# Side-chain preferences at an antibody interface with a YCII-related domain

The target is a YCII-related domain-containing protein from Micrococcales, possibly a single domain of it: MAQEYVVLLHGDERVWAEAEEAARATAYAAHGRFVEQCEERGHTITGGAELAPAGTSLLVRVPEVGGAPVVTDGPFLETVEQLGGYYQVRTDDVHDLARLVAGLLLGPEDGTVEIRPVVTEGETEAAGADVAARATADA

The starting binder is an antibody Fv: VH: QVQLLESGAELARPGASVKLSCKASGYFFLFAPIQWVRQRPGQGLEWIGAIIPKGGFSRYSQKFKGKATLTADTSSSTASMQLSSLASEDSAVYYCARGVDAPSYWGQGTSVTVSS VL: DIQMTQSPSSLSASLGGKVTITCKANQDIDGNLAWYQHKPGKGPRLLIYYADTLKSGISSRFSGSGSGRDYSFSISNLEPEDAATYYCLQYNIIPFTFGGGTKLEIK

The predicted pose of the binder on its target:
């Protein structure tokens, strides 16, 4: 049965920002190849985007229960590598997907790709339905 | 399913310009290059150029530099080719196709006729 | 630019037979060669890429081979729907270039 994954692309934003136009074009072409290879090998891309620099994000906290929110600028973590993009992919062979992902690591930033499974809706829904059924029966 | 739908036939006078469009659906449009190919009457296929929708990076056959201009609109998943300074030898069927390497999916073709 | 010489320019064959078409490049293209089927009123259809790799969903009656400059394409067990014009394409160096085409008729 096919499983949903999020492919998280981490990289050094300064390297990317400083890259020559030709290097950026090469990186985008590698993404195009990845899309085509996924289709050929049965991995369905269901979503994705390139993200703006982490410093453009908003961080929201509520330090006190019931208190006012505090909004600050990112990044969330002070690290060299930041999340720069993602794909959502449905596949029944995540290890084959991982082999294709290696082609994305040819870009100008020295990055890491994380493939994380999405929690299945069935487990959450079953737990919620069970609670609702007990509540109805007691009433 | 991957589909490329090209715009309708064009009739133009010498010296005019036309803009051909190619609407993509059924795949993640942003990174996969769109290539353009033409076939003049009684002739074989000729490669014109390619564009990566993200960033607008394009490459052209030398023969078509100054003749063809490739663009892409990622919000509408549409690639376009403008042909300028049309002459009778530009009368052809123009195809869009998707692929980094050998194009794997093709549009149905757009006929362009240039006549005085 | 890489020049592709495709032979023959046309041929006629019987149902159930086999045909072979060749493409020769004027320089080494390192197996970066594709074969297409083209029928009037439709876009070309990719059959084979990397010289010998069958595109997903394409019949194994189609096959390709070759390396360097010399490439071959064959159709076995010819069917009526195989009547079409076939093209090779080199995609080793931009501009990509097509062979001149081979018109196949089934008698």
């Amino acid at each position: 049965m096919a499983q949903e994954y999020v492919v998280l692309l981490h990289g050094d934003e300064r390297v990317w920002a400083e890259a020559e136009e030709a290097a950026r074009a090469t990186a985008y072409a590698a993404h195009g190849r990845f899309v085509e290879q996924c289709e050929e090998r049965g991995h369905t891309i269901t979503g994705g985007a390139e993200l703006a620099p982490a410093g453009t994000s908003l961080l929201v906290r509520v330090p006190e229960v019931g208190g006012a929110p505090v909004v600050t600028d990112g990044p969330f973590l002070e690290t060299v590598e930041q999340l720069g993009g993602y794909y959502q992919v449905r596949t029944d062979d995540v290890h084959d997907l991982a082999r294709l992902v290696a082609g994305l690591l040819l870009g100008p930033e020295d990055g890491t790709v994380e493939i994380r499974p999405v929690v299945t809706e069935g487990e959450t829904e079953a737990a919620g339905a069970d609670v609702a059924a007990r509540a109805t029966a007691d009433a | 399913q991957v589909q490329l739908l090209e715009s309708g036939a064009e009739l133009a006078r010498p010296g005019a310009s036309v803009k051909l469009s190619c609407k993509a659906s059924g795949y993640f449009f942003l990174f996969a290059p769109i290539q353009w190919v033409r076939q003049r009457p009684g002739q074989g296929l000729e490669w014109i150029g390619a564009i990566i929708p993200k960033g607008g990076f394009s490459r052209y056959s030398q023969k078509f530099k100054g003749k063809a201009t490739l663009t892409a609109d990622t919000s509408s998943s549409t690639a376009s080719m403008q042909l300028s300074s049309l002459a009778s030898e530009d009368s052809a069927v123009y195809y869009c196709a998707r692929g980094v390497d050998a194009p794997s999916y093709w549009g149905q073709g757009t006929s362009v006729t240039v006549s005085s | 630019d890489i020049q592709m010489t495709q032979s023959p320019s046309s041929l006629s064959a019987s149902l159930g037979g086999k045909v072979t078409i060749t493409c020769k490049a004027n320089q080494d293209i390192d197996g970066n060669l594709a074969w297409y089927q083209h029928k009037p009123g439709k876009g070309p259809r990719l059959l084979i890429y990397y010289a010998d790799t069958l595109k997903s969903g394409i019949s194994s009656r189609f096959s390709g081979s070759g390396s360097g400059r010399d490439y071959s394409f064959s159709i076995s067990n010819l069917e009526p729907e195989d009547a079409a014009t076939y093209y090779c394409l080199q995609y080793n160096i931009i501009p990509f270039t097509f062979g001149g085409g081979t018109k196949l008729e089934i008698k």

Binder residues carry the prefix H: or L: for the heavy or light chain, and target residues carry none. Numbering is sequential along each chain. All structures and effects on binding described here come from computation, not experiment.

The site spans a helical stretch from Glu21 to Glu40 and strands that contribute Ile45, Gly47 to Glu50, and Tyr87. CDR-H1 reaches across helix and strands, CDR-H2 gathers around Tyr28, CDR-H3 faces Arg33, Glu36 and Glu39, and CDR-L2 meets Glu40. Each trial makes one or two swaps in the best design so far, called the reference, and is compared with it.

## The heavy-chain loops along the helix and strands

Trial 1 swaps H:Val100 to Thr in CDR-H3, and the interface is predicted to become stronger. Valine rests against Gly32, Arg33 and Glu36, with a hydrogen bond from its backbone to Glu36. Threonine keeps that bond, lies against Ala29 and Arg33, and adds hydrogen bonds to Glu36 and the Arg33 backbone. The likely advantage is a hydroxyl that serves these polar neighbours with little change in size. This design becomes the reference.

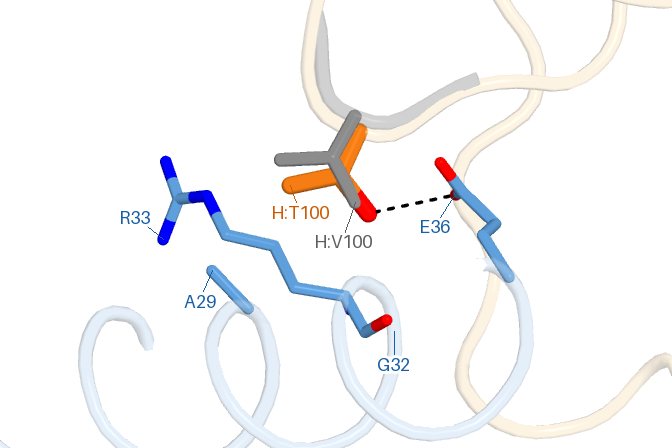
H:Val100 to Thr, with the old side chain in gray, the new one in orange, and target residues Ala29, Gly32, Arg33 and Glu36 in blue. Here and below, any dashes link polar atoms that lie close in one sampled model; the text counts only contacts that most of the models share.

Trial 2 combines H:Phe28 to Ile with H:Ile52 to Leu, and the computed outcome is flat for binding. The CDR-H1 phenylalanine covers Val35, Ile45, Gly47, Gly48 and Tyr87, whereas isoleucine reaches only Gly47. Leucine preserves the CDR-H2 contact with Tyr28, and H:Thr100 loses its bond to the Arg33 backbone. The contacts do not explain why these losses cost so little. The reference stays.

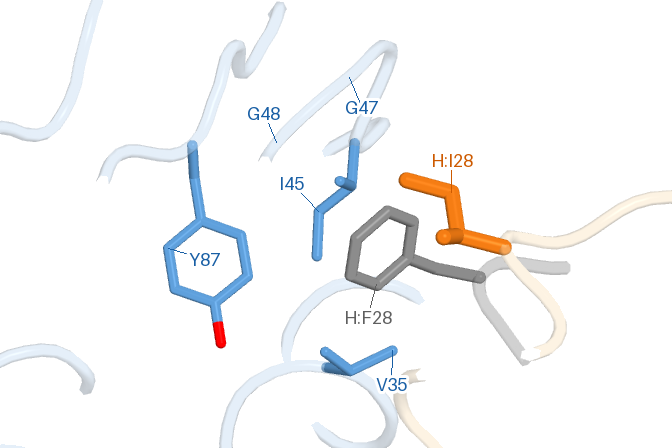
H:Phe28 to Ile beside Val35, Ile45, Gly47, Gly48 and Tyr87.

In trial 3, H:Phe57 to His with H:Thr100 to Val decreases binding, according to the structural model. H:Phe57 ordinarily lies along Glu21, Ala25 and Tyr28, but the variant cannot be placed reliably, so its contacts are unknown. Removing the threonine hydroxyl reverses trial 1 and could account for the decline, leaving the effect of histidine unresolved. Neither swap is kept.

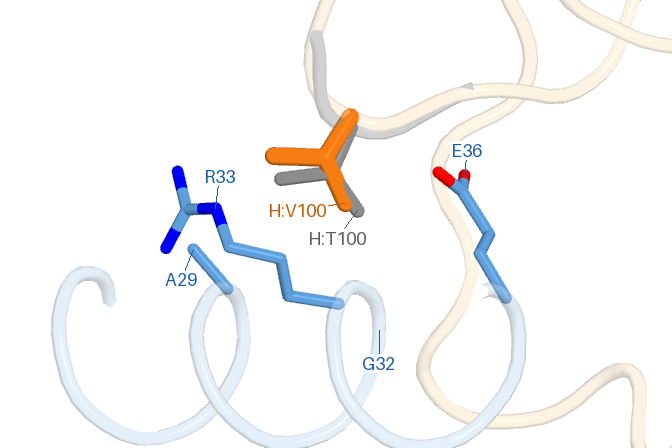
H:Thr100 to Val beside Ala29, Gly32, Arg33 and Glu36.

For trial 4, H:Phe57 to Ile with H:Ser58 to Ala, the predicted binding outcome is a wash. Isoleucine meets Glu21, Ala25 and Tyr28 as phenylalanine does, which suggests that this surface does not require an aromatic ring. Neither residue at H:58 holds a steady contact with the target, while L:Tyr49 gains a hydrogen bond to Glu40. The reference is unchanged.

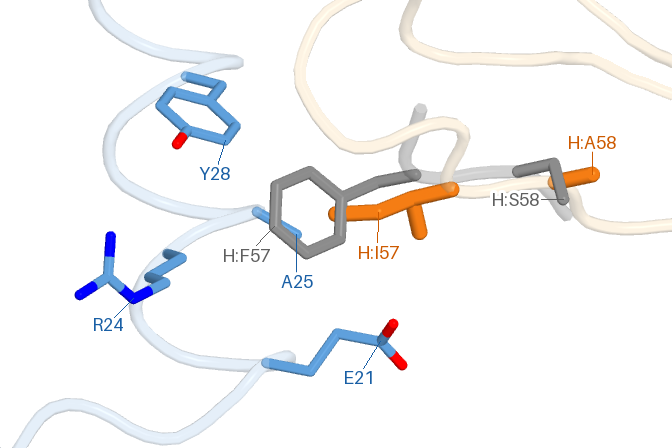
H:Phe57 to Ile and H:Ser58 to Ala, shown with Glu21, Arg24, Ala25 and Tyr28.

Under the swaps of trial 5, H:Phe57 to Tyr and H:Asp101 to Leu, the interface is expected to weaken. No dependable arrangement of the complex emerges. Leucine cannot reproduce the salt bridge from H:Asp101 to Arg33, and tyrosine adds a hydroxyl to a ring that sits against the helix. Either could be responsible, and both are discarded.

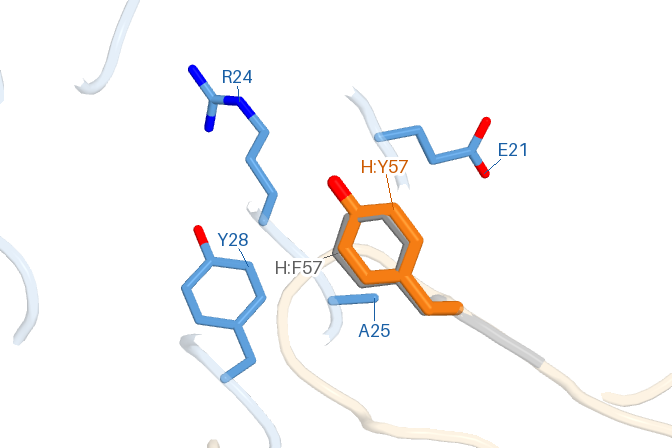
H:Phe57 to Tyr beside Glu21, Arg24, Ala25 and Tyr28.

Trial 6 swaps H:Phe31 to Gln, and computed binding stays about level with the reference. The ring's contacts with Tyr28, His31 and Tyr87 give way to a hydrogen bond to Tyr87, and H:Asp101 settles against Arg33. The new interactions may offset the lost aromatic packing. The swap is not carried forward.

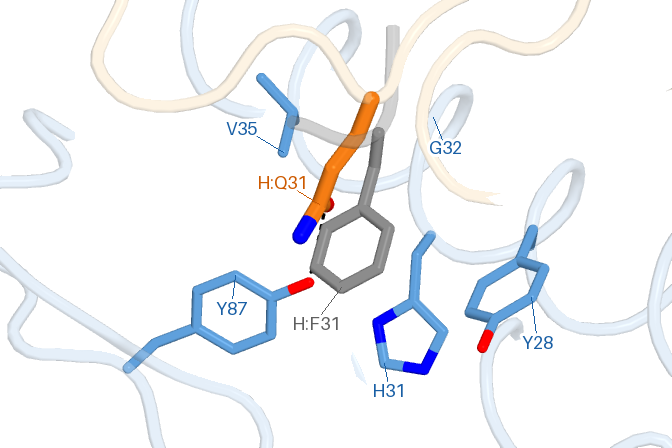
H:Phe31 to Gln among Tyr28, His31, Gly32, Val35 and Tyr87.

## The charged face from Arg33 to Glu40

In trial 7, the model indicates that H:Asp101 to Trp decreases binding. A bulky neutral ring replaces the carboxylate paired with Arg33, and the binder's position becomes uncertain. Together with trial 5, this suggests that Arg33 is best met by a small acidic partner, although lost charge and added bulk cannot be separated. Aspartate stays.

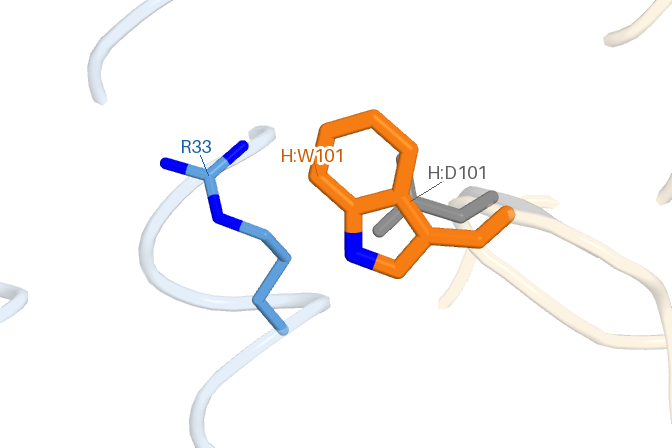
H:Asp101 to Trp beside Arg33.

For trial 8, H:Gly99 to Gln with L:Ser56 to Val, the predicted result is a large loss of binding. In the reference, the glycine only grazes Glu36 and the serine hydrogen bonds to Glu40; the variant has no trustworthy placement. Glutamine may crowd or reshape CDR-H3, and valine lacks the serine hydroxyl, but neither effect is isolated. Both swaps are dropped.

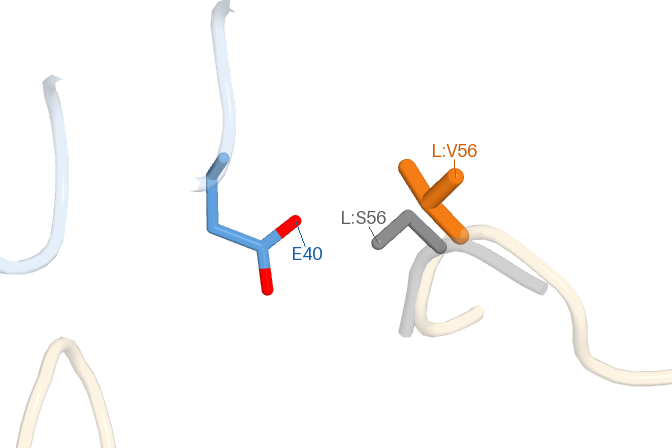
L:Ser56 to Val near Glu40, with the variant laid onto the earlier design's pose.

With H:Ala32 to Val in trial 9, the modelled interface becomes much stronger. This CDR-H1 alanine scarcely reaches Gly32 and Glu36, whereas valine fits against both and against Val35. H:Arg98 also gains a salt bridge to Glu36. Because Gly32 has no side chain, it probably leaves a hollow on the helix that the branched valine fills. This design becomes the reference.

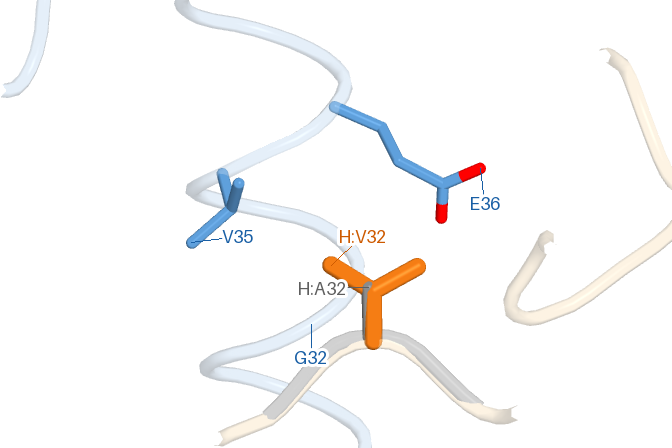
H:Ala32 to Val beside Gly32, Val35 and Glu36.

Trial 10 pairs H:Tyr27 to Ala with H:Thr100 to Lys, and the computed outcome is strongly negative for binding. The tyrosine makes only glancing contact with Glu39, though it may support the shape of CDR-H1. Lysine removes the threonine hydroxyl and would bring a long, positive side chain near Arg33. Both explanations are tentative because the variant's binding geometry is unresolved. The reference stands.

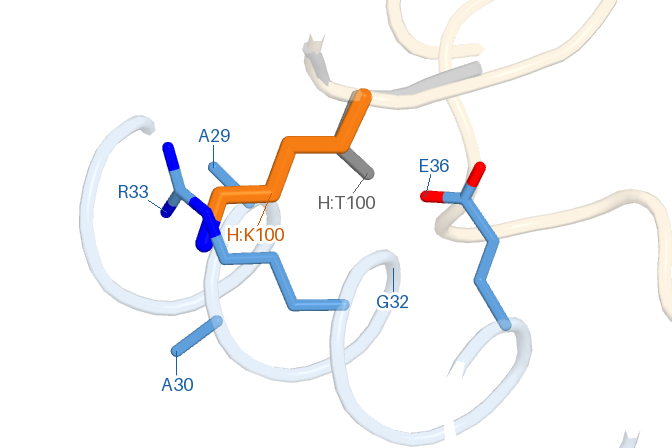
H:Thr100 to Lys near Ala29, Ala30, Gly32, Arg33 and Glu36, with the variant laid onto the earlier design's pose.

In trial 11, L:Ser56 to Tyr leaves binding essentially unaffected in the model. Serine now only brushes Glu40, tyrosine finds no lasting contact, and the salt bridge from L:Lys55 to Glu40 disappears. This edge of the interface therefore appears to contribute little. The swap is not kept.

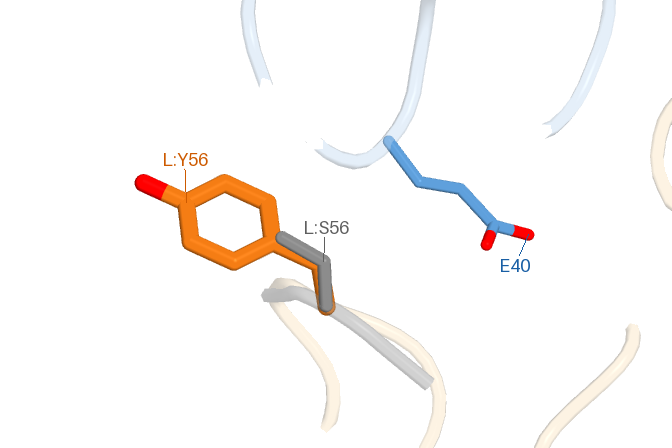
L:Ser56 to Tyr, shown with Glu40.

## The surface around Tyr28 and Tyr87 and the adjoining helix

For trial 12, H:Phe31 to Tyr with H:Lys54 to Gln, the predicted binding outcome is a gain. Tyrosine retains the ring contacts with Tyr28, His31 and Tyr87. Glutamine stays against Tyr28 and replaces the salt bridge to Glu50 with a hydrogen bond. Elsewhere, H:Ile52 loses contact with Ala29 and L:Lys55 loses its bridge to Glu40. These changes do not readily explain the gain, and neither swap can be credited alone. Both enter the reference.

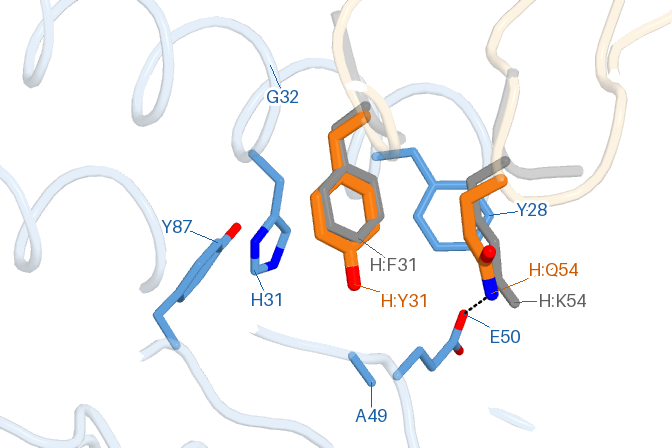
H:Phe31 to Tyr and H:Lys54 to Gln among Tyr28, His31, Gly32, Ala49, Glu50 and Tyr87.

Under H:Phe28 to Asn in trial 13, the interface is predicted to become much weaker. Asparagine makes no steady contact with the patch formed by Val35, Ile45, Gly47, Gly48 and Tyr87. H:Tyr31 also parts from Tyr87, and a restored bridge from L:Lys55 to Glu40 does not compensate. Since isoleucine is tolerated in trial 2, the patch seems to need a nonpolar partner more than a ring as such. Phenylalanine stays.

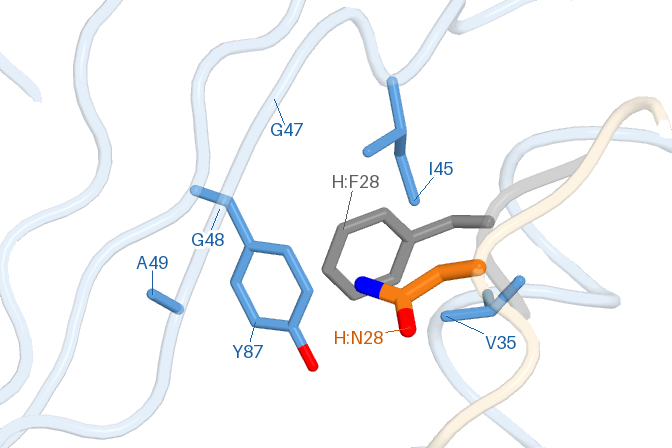
H:Phe28 to Asn, shown with Val35, Ile45, Gly47, Gly48, Ala49 and Tyr87.

Trial 14 swaps H:Thr100 to Arg, and the computed effect on binding is negative. Arginine keeps the backbone hydrogen bond to Glu36 and forms a salt bridge with it. However, it gives up threonine's other hydrogen bonds and puts a positive charge close to Arg33, which loses its bridge to H:Asp101. The new ion pair apparently fails to repay this disruption, and threonine is retained.

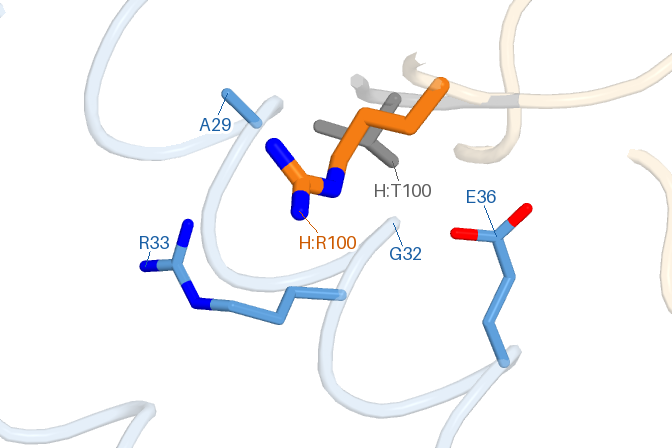
H:Thr100 to Arg beside Ala29, Gly32, Arg33 and Glu36.

In trial 15, H:Tyr31 to Arg with the framework swap L:Tyr49 to Arg decreases modelled binding. H:Arg31 lies against His31, Val35, Glu50 and Tyr87 and hydrogen bonds to Tyr87, but leaves Tyr28. H:Gln54 also leaves Tyr28, meeting Ala49 and shifting its hydrogen bond to the Glu50 backbone. L:Arg49 turns a marginal contact with Glu40 into a salt bridge, and H:Thr100 gains contact with Gly32. Uncovering Tyr28 may outweigh these additions, although neither swap is tested alone. Both are set aside.

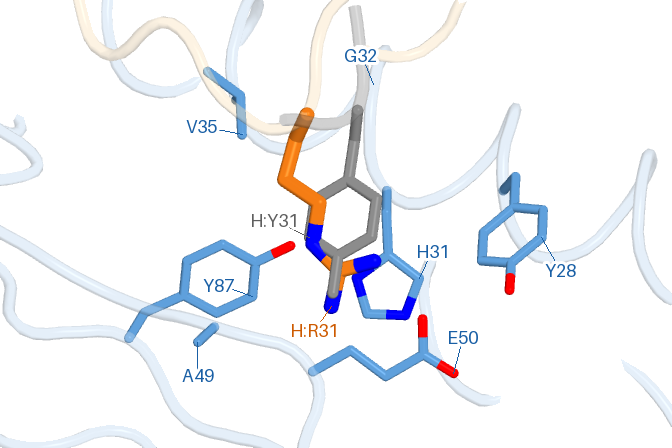
H:Tyr31 to Arg among Tyr28, His31, Val35, Glu50 and Tyr87.

For trial 16, H:Ile52 to Val with H:Phe57 to Ile, the predicted outcome is a gain in binding over the reference. Valine still meets Tyr28, and isoleucine keeps the contacts with Glu21, Arg24, Ala25 and Tyr28, so the contacts offer no explanation. Smaller side chains may let CDR-H2 sit more comfortably, but H:Ile57 brings no gain in the setting of trial 4, and the credit belongs to the pair. Both swaps are kept.

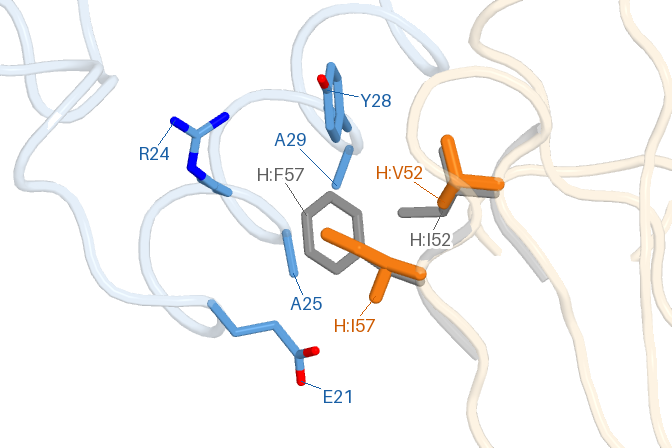
H:Ile52 to Val and H:Phe57 to Ile beside Glu21, Arg24, Ala25, Tyr28 and Ala29.

## The interface as a whole

The design from trial 16 is the best overall, with a confidently modelled interface and much better predicted binding than the start. It carries H:Phe31 to Tyr, H:Ala32 to Val, H:Ile52 to Val, H:Lys54 to Gln, H:Phe57 to Ile and H:Val100 to Thr, with the light chain unchanged.

Its sequence is: VH: QVQLLESGAELARPGASVKLSCKASGYFFLYVPIQWVRQRPGQGLEWIGAIVPQGGISRYSQKFKGKATLTADTSSSTASMQLSSLASEDSAVYYCARGTDAPSYWGQGTSVTVSS VL: DIQMTQSPSSLSASLGGKVTITCKANQDIDGNLAWYQHKPGKGPRLLIYYADTLKSGISSRFSGSGSGRDYSFSISNLEPEDAATYYCLQYNIIPFTFGGGTKLEIK

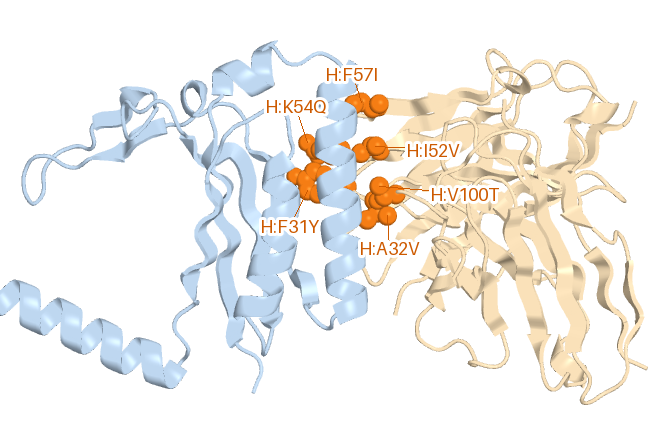
The whole final complex, with the target in pale blue, the binder in pale orange and the side chains that differ from the start as orange spheres.

The predictions favor an interface carried by the heavy chain. In CDR-H1, they favor a sizeable nonpolar side chain at H:28 over Gly47 and its neighbours, and valine at H:32 against Val35 and Glu36. Tyrosine at H:31 spans Tyr28, His31 and Tyr87, although glutamine is tolerated in place of the original ring. In CDR-H2, the favored combination surrounds Tyr28 with aliphatic residues at H:52 and H:57 and glutamine at H:54, on the evidence of paired swaps only. In CDR-H3, the preference is for a small hydrogen-bonding threonine at H:100 and an aspartate at H:101 opposite Arg33.

The predictions disfavor a small polar residue at H:28, a long positive one at H:100 and a bulky hydrophobic one at H:101. Less certainly, they argue against arginine at H:31 and against replacing H:Gly99. Extra salt bridges to Glu36 or Glu40 are not expected to improve binding when they come at the cost of the Arg33 pairing or the packing around Tyr28 and the strands.